# How a SprT-like Domain Responds to an Antibody, Swap by Swap

The target is a SprT-like domain-containing protein from a viral metagenome.

Target sequence: MKDPDHYYKSFSKKDLSMRKISSQEDYHFLIEKSSRDFSVYEKNKIINCVSNVESVLKNVNEPWFDGVKACKTPWKFGSVSGKLYEGGLPHTRYDVIILPEYAITNYTDAELSKLILHEKIHVYQKMYPKDIDKYIQYHHFYKKIHRNQVNDARANPDLDEWIYSDSNNQSYMALYKTNSSNITDVTFYPNNSHFYEHPYEKMAYDMEKKLTQ

Starting antibody, heavy then light, numbered sequentially along each chain: VH: DVQLQESGPSLVKPSQTLSLTCSVTGDSISGGYWSWIRKFPGNRLEYMGFVIYRGLPSYNPSLKSRISITRDTSKNQYYLDLNSVTTEDTATYYCANADGEYWGQGTLVTVSA VL: DIVLTQSPATLSVTPGNSVSLSCRASQSVYKVLHWYQQKSHESPRLLIKYASTLVSGIPSRFSGSGSGTDFTLSINSVETEDFGMYFCQQDVSAIDTFGGGTKLEIK

Every structure here is computed, and each change in binding reflects a structure prediction model's score for that mutant's interface, not a laboratory measurement.

## 1. Heavy P57R + heavy S58L

In the starting design, the current lead, heavy Pro57 makes a backbone hydrogen bond to target Tyr107 and packs against it. Neighbouring heavy Ser58 rests on target Tyr102. Is the P57R + S58L mutant a gain or a loss for binding, in your view?

Prediction: Seemingly neither; a wash. The current lead stays. Arg57 keeps both Tyr107 contacts and adds a salt bridge with target Glu111, while Leu58 still packs on Tyr102. The contacts don't show why the extra charge pair brings no net benefit.

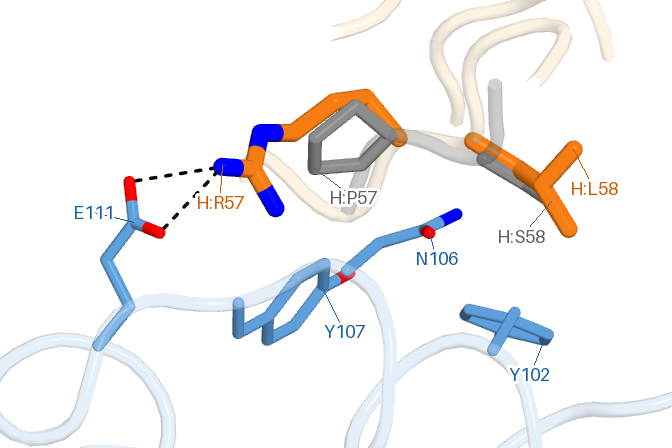
Close-up of heavy P57R and heavy S58L with target Tyr102, Asn106, Tyr107 and Glu111; old side chains are gray, new ones orange and target residues blue. Throughout, dashed lines are the polar contacts of just the one model drawn; only those that persist from model to model count as bonds in the text.

## 2. Heavy G32E + heavy Y33E

Heavy Gly32 pairs backbone to backbone with target Thr184. Heavy Tyr33 packs on target Lys83, Asn182 and Thr184, and its side chain hydrogen-bonds to the backbone of Gly87. Give a verdict on G32E + Y33E: tighter, looser, or same binding?

Prediction: Looser, by a wide margin. The current lead stays. Neither glutamate settles into a dependable position. Opposite charge near Lys83 might have looked attractive, but it evidently doesn't make up for what is lost, and the pair can't say which swap hurts more.

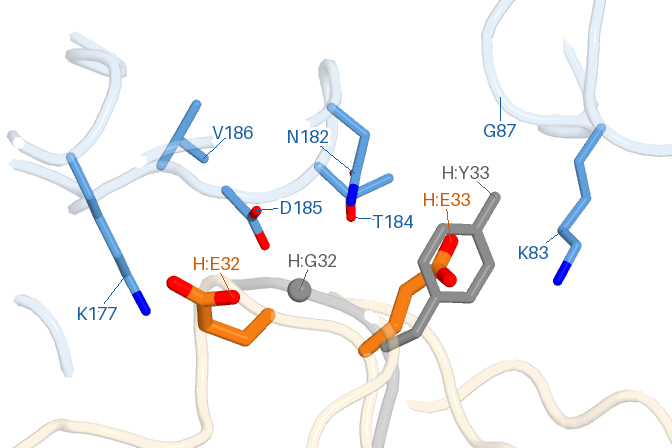
Close-up of heavy Y33E and heavy G32E, laid onto the earlier design's pose, with target Lys83, Gly87, Lys177, Asn182, Thr184, Asp185 and Val186.

## 3. Heavy S30M + light D91E

Heavy Ser30 packs on target Phe188 and Asn192 and hydrogen-bonds to the backbone of Asn192. Light Asp91 forms a salt bridge with target Lys83. Tighter or looser binding after S30M + light D91E?

Prediction: Neither, really. The current lead stays. Met30 gives up the hydrogen bond but spreads over Phe188, Asn192, Ser193, His194 and Phe195. Light Glu91 only grazes Lys83, without the salt bridge. Perhaps the added greasy contact offsets the lost polar ones.

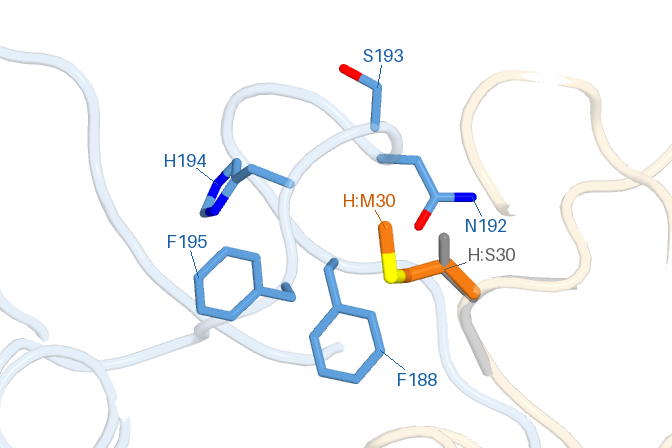
Close-up of heavy S30M with target Phe188, Asn192, Ser193, His194 and Phe195.

## 4. Heavy S28F

Heavy Ser28 packs on target Asn192 and hydrogen-bonds to both its side chain and its backbone. May I ask whether the S28F mutant binds the target less or more avidly than the current lead?

Prediction: Equally avidly, or close to it. The current lead stays. Phe28 still packs on Asn192, but both hydrogen bonds are gone. The larger aromatic surface may compensate for them.

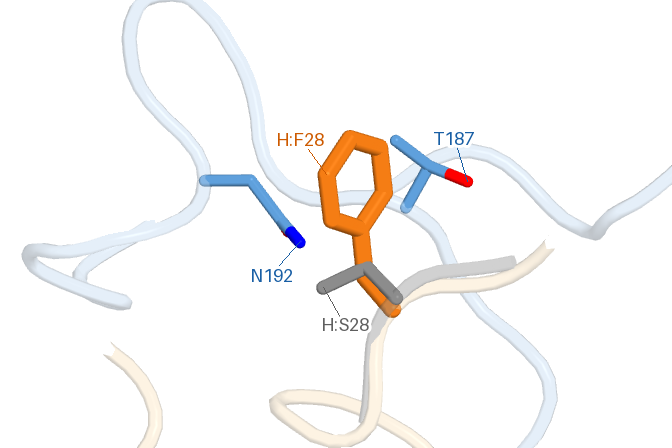
Close-up of heavy S28F with target Thr187 and Asn192.

## 5. Heavy G32S + light Y30S

Heavy Gly32 is tested again, with its backbone pairing to target Thr184. Light Tyr30 packs on target Lys33 and Leu84. I'm sorry to bother you, but is G32S + light Y30S a favourable change for binding?

Prediction: No, strongly unfavourable. The current lead stays. Neither serine finds a dependable position. Small Ser30 can't replace the broad ring of a tyrosine, which may explain part of the loss, but G32S could be just as responsible.

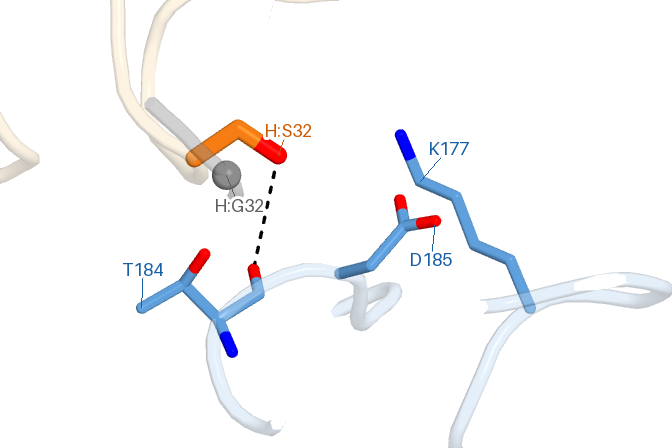
Close-up of heavy G32S with target Lys177, Thr184 and Asp185.

## 6. Heavy P57Y + light V92Y

Heavy Pro57 still has its backbone hydrogen bond to, and packing on, target Tyr107. Light Val92 pairs backbone to backbone with target Lys83 and packs on Leu84. What would you expect if P57Y + light V92Y were applied?

Prediction: Expect stronger binding, probably. This mutant becomes the current lead. Tyr57 keeps the Tyr107 contacts and adds packing and a hydrogen bond to target Glu111. Light Tyr92 stays on Leu84 and hydrogen-bonds to the backbone of Lys33, though its pairing with Lys83 is missing from this model. Tyrosine can offer both a ring and a polar group, a plausible reason for the gain, but the two swaps aren't separated.

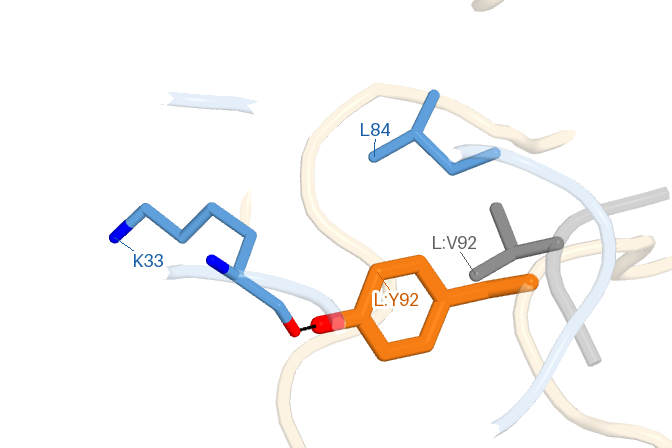
Close-up of light V92Y with target Lys33 and Leu84.

## 7. Heavy S58A

Heavy Ser58 packs on target Tyr102. Would you say the S58A mutant is a gain or a loss for binding?

Prediction: Seemingly a gain. This mutant becomes the current lead. Ala58 packs on the same Tyr102, while heavy Asp99, elsewhere, loses a hydrogen bond to target Asn182. A small nonpolar side chain may simply suit the tyrosine ring better than a polar one.

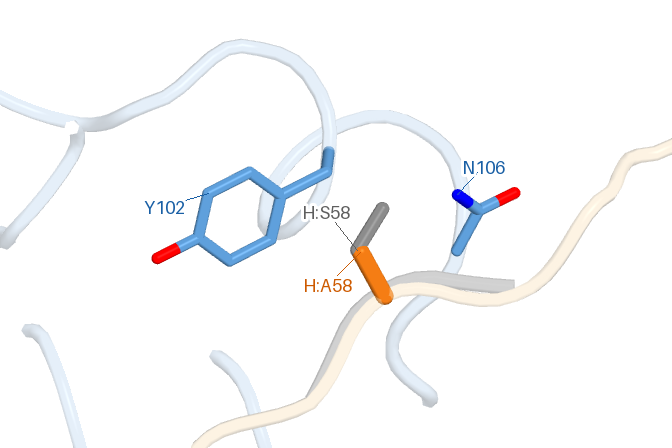
Close-up of heavy S58A with target Tyr102 and Asn106.

## 8. Heavy Y53N + heavy D99Y

Heavy Tyr53 packs on target Leu89, Thr184 and Phe188 and hydrogen-bonds to Arg154. Heavy Asp99 packs on and hydrogen-bonds to target Ser181, close to like-charged Asp185. Tighter, looser, or the same after Y53N + D99Y?

Prediction: Looser. The current lead stays. Asn53 barely reaches Leu89, whereas Tyr99 still packs on Ser181. The larger loss of contact is at position 53, where a small polar side chain replaces an aromatic one, but the pair leaves the blame unproven.

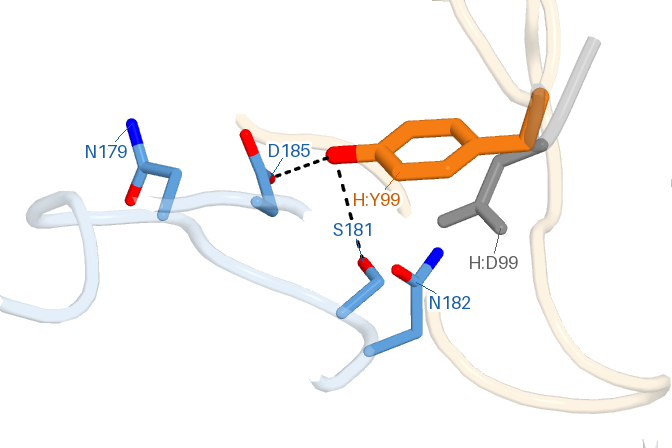
Close-up of heavy D99Y with target Asn179, Ser181, Asn182 and Asp185.

## 9. Heavy G32A + light S93T

Heavy Gly32 keeps its backbone pairing with target Thr184. Light Ser93 just brushes target Gly82 and Lys83. Tighter or looser binding after G32A + light S93T?

Prediction: Looser. The current lead stays. Ala32 retains the pairing and light Thr93 brushes the same two residues, but nearby heavy Asp27 and Ser28 lose contacts with target Lys177. Even a small added side chain at position 32 may disturb this loop, though light S93T isn't ruled out as a cause.

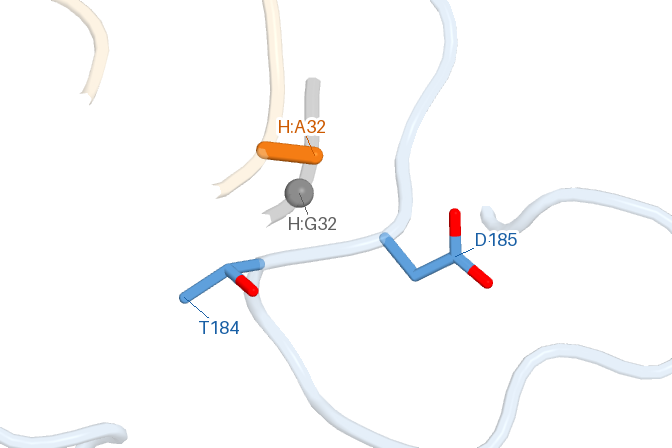
Close-up of heavy G32A with target Thr184 and Asp185.

## 10. Heavy D99G

Heavy Asp99 hydrogen-bonds to and packs on target Ser181, with Asp185's like charge nearby. Does the D99G mutant bind the target less or more avidly than the current lead?

Prediction: About equally avidly. The current lead stays. Gly99 scarcely meets Ser181, while light Ala94 now packs on target Tyr102. Relief from the neighbouring negative charge may balance the lost hydrogen bond.

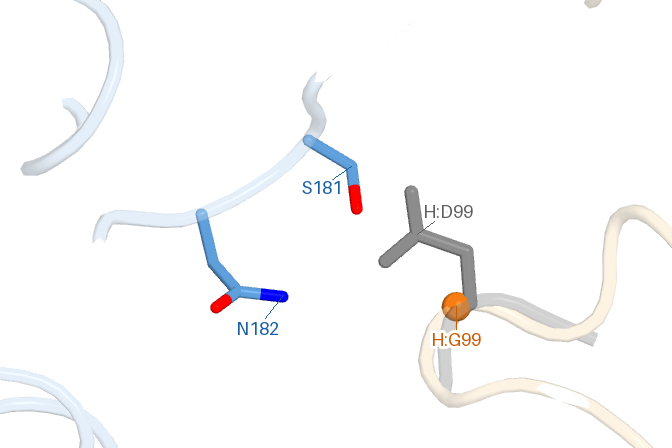
Close-up of heavy D99G with target Ser181 and Asn182.

## 11. Heavy R54S + heavy L56Q

Heavy Arg54 forms a salt bridge with target Glu119, packs on His118 and Tyr205, and hydrogen-bonds to the backbone of Pro90. Heavy Leu56 packs on target Pro90 and Tyr107. Could you say whether R54S + L56Q is favourable for binding?

Prediction: No, very unfavourable. The current lead stays. Ser54 merely skims Phe195 and Tyr205, while Gln56 still packs on Pro90 and Tyr107. Short, uncharged serine can't pair with Glu119, a likely source of much of the loss, though L56Q may contribute.

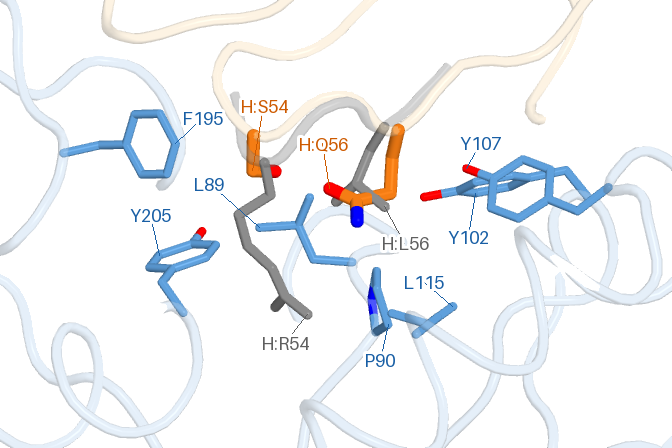
Close-up of heavy L56Q and heavy R54S with target Leu89, Pro90, Tyr102, Tyr107, Leu115, Phe195 and Tyr205.

## 12. Heavy D99S + light V32S

Heavy Asp99 still holds target Ser181 near Asp185. Light Val32 only skims target Leu84. What would you expect if D99S + light V32S were applied?

Prediction: Expect roughly unchanged binding. The current lead stays. Ser99 hardly meets Ser181, and light Ser32 has no lasting contact. Light Asp91 loses its salt bridge with target Lys83, but light Ala94 gains a backbone hydrogen bond to that lysine. These shifts may cancel out.

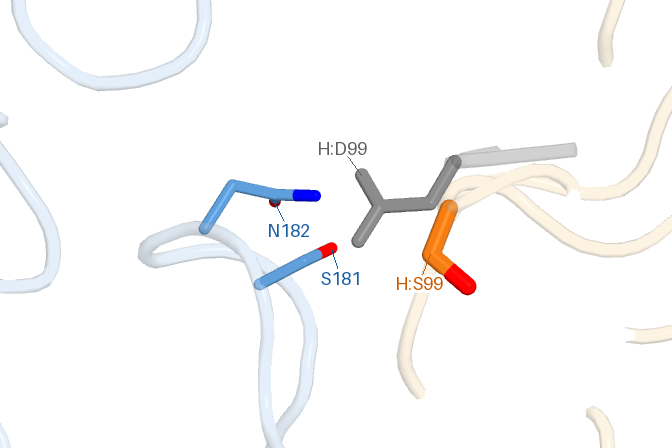
Close-up of heavy D99S with target Ser181 and Asn182.

## 13. Light Y92A + light S93D

In the current lead, light Tyr92 hydrogen-bonds to the backbone of target Lys33, pairs backbone to backbone with Lys83 and packs on Leu84. Light Ser93 grazes Gly82 and Lys83. Is light Y92A + light S93D a gain or a loss?

Prediction: Seemingly neither; a wash. The current lead stays. Ala92 keeps the Lys83 pairing and Leu84 packing, losing only the Lys33 contact, and Asp93 grazes the same residues as before. The surviving backbone pairing may explain the tolerance.

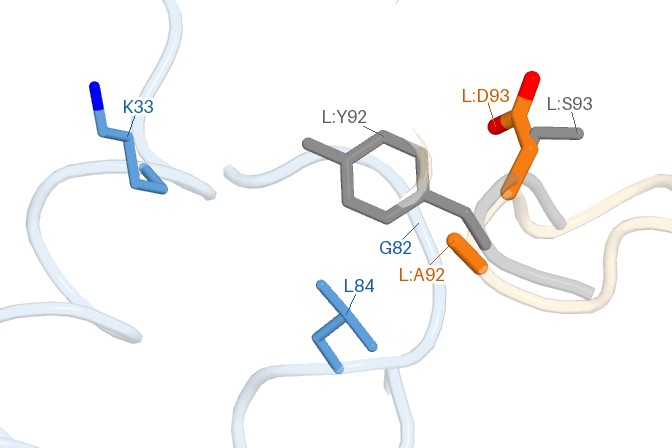
Close-up of light Y92A and light S93D with target Lys33, Gly82 and Leu84.

## 14. Heavy G32A + heavy Y33F

Heavy Gly32 pairs with target Thr184. Heavy Tyr33 packs on Lys83 and Thr184 and hydrogen-bonds to the backbone of Gly87. What is your verdict on G32A + Y33F: tighter, looser, or same?

Prediction: Looser, by a wide margin. The current lead stays. Ala32 has no lasting contact, and Phe33 packs on Leu89 and Thr184. Phenylalanine lacks tyrosine's hydroxyl, so the Gly87 hydrogen bond disappears, which probably contributes alongside the change at 32.

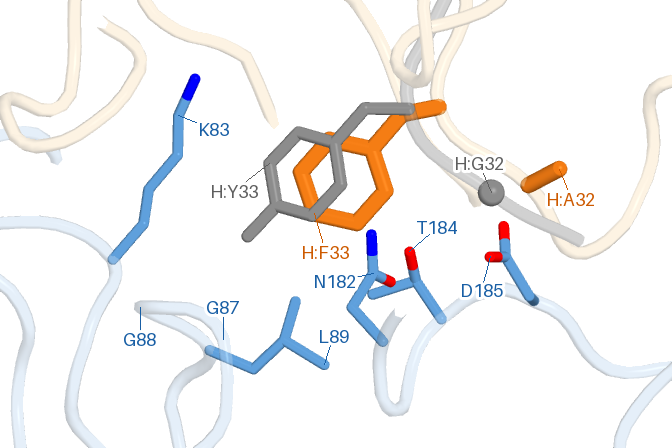
Close-up of heavy Y33F and heavy G32A with target Lys83, Gly87, Gly88, Leu89, Asn182, Thr184 and Asp185.

## 15. Heavy Y33R + heavy I52L

Heavy Tyr33 has the same contacts with target Lys83, Thr184 and Gly87. Heavy Ile52 barely meets target Leu89 and Tyr102. Does binding become tighter or looser after Y33R + I52L?

Prediction: Tighter. This mutant becomes the current lead. Arg33 packs on Lys83 despite their like charges and keeps a hydrogen bond to Gly87's backbone. Leu52 packs on Leu89 and Thr184. Light Ser93 and Ala94 also gain backbone hydrogen bonds to Lys83. Retaining a polar reach to Gly87 may help, but the swaps aren't separated.

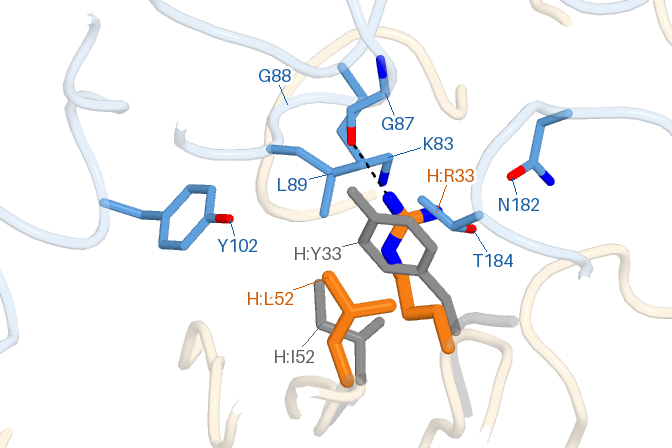
Close-up of heavy Y33R and heavy I52L with target Lys83, Gly87, Gly88, Leu89, Tyr102, Asn182 and Thr184.

## The best design

The overall best is the Y33R + I52L mutant, which also carries heavy P57Y, heavy S58A and light V92Y. It is predicted to bind far better than the start.

Best design: VH: DVQLQESGPSLVKPSQTLSLTCSVTGDSISGGRWSWIRKFPGNRLEYMGFVLYRGLYAYNPSLKSRISITRDTSKNQYYLDLNSVTTEDTATYYCANADGEYWGQGTLVTVSA VL: DIVLTQSPATLSVTPGNSVSLSCRASQSVYKVLHWYQQKSHESPRLLIKYASTLVSGIPSRFSGSGSGTDFTLSINSVETEDFGMYFCQQDYSAIDTFGGGTKLEIK

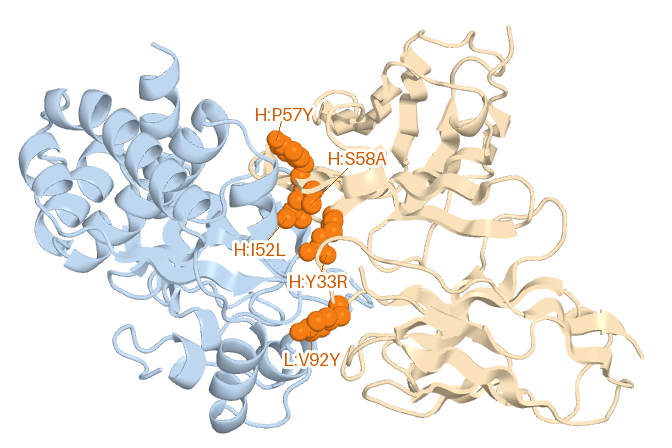
The whole final complex, with the target pale blue, the binder pale orange and the side chains that differ from the start shown as orange spheres.

## What this target wants from a binder

The predictions favor glycine at heavy 32, facing Thr184: every mutant that changed it lost, though always alongside another swap. At heavy 33 they favor a side chain that can hydrogen-bond to Gly87's backbone, as tyrosine and arginine do. Phenylalanine and glutamate fared badly there, each paired with a change at 32.

Near Leu89, leucine at heavy 52 and tyrosine at heavy 53 look suitable. Arginine at heavy 54 answers Glu119, and leucine at heavy 56 covers Pro90; replacing both was costly. Tyrosine at heavy 57 can reach Tyr107 and Glu111, while small, nonpolar alanine at heavy 58, the one gain seen from a single swap, suits Tyr102.

On the light chain, Tyr30 covers Lys33 and Leu84, and Asp91 and Asp96 pair with Lys83, although losing the Asp91 bridge cost little overall in two paired mutants. Light 92 seems tolerant, as does heavy 99, where glycine alone changed little. The main things to avoid are side chains at heavy 32, and trading away the polar or charged reach of heavy 33 and 54.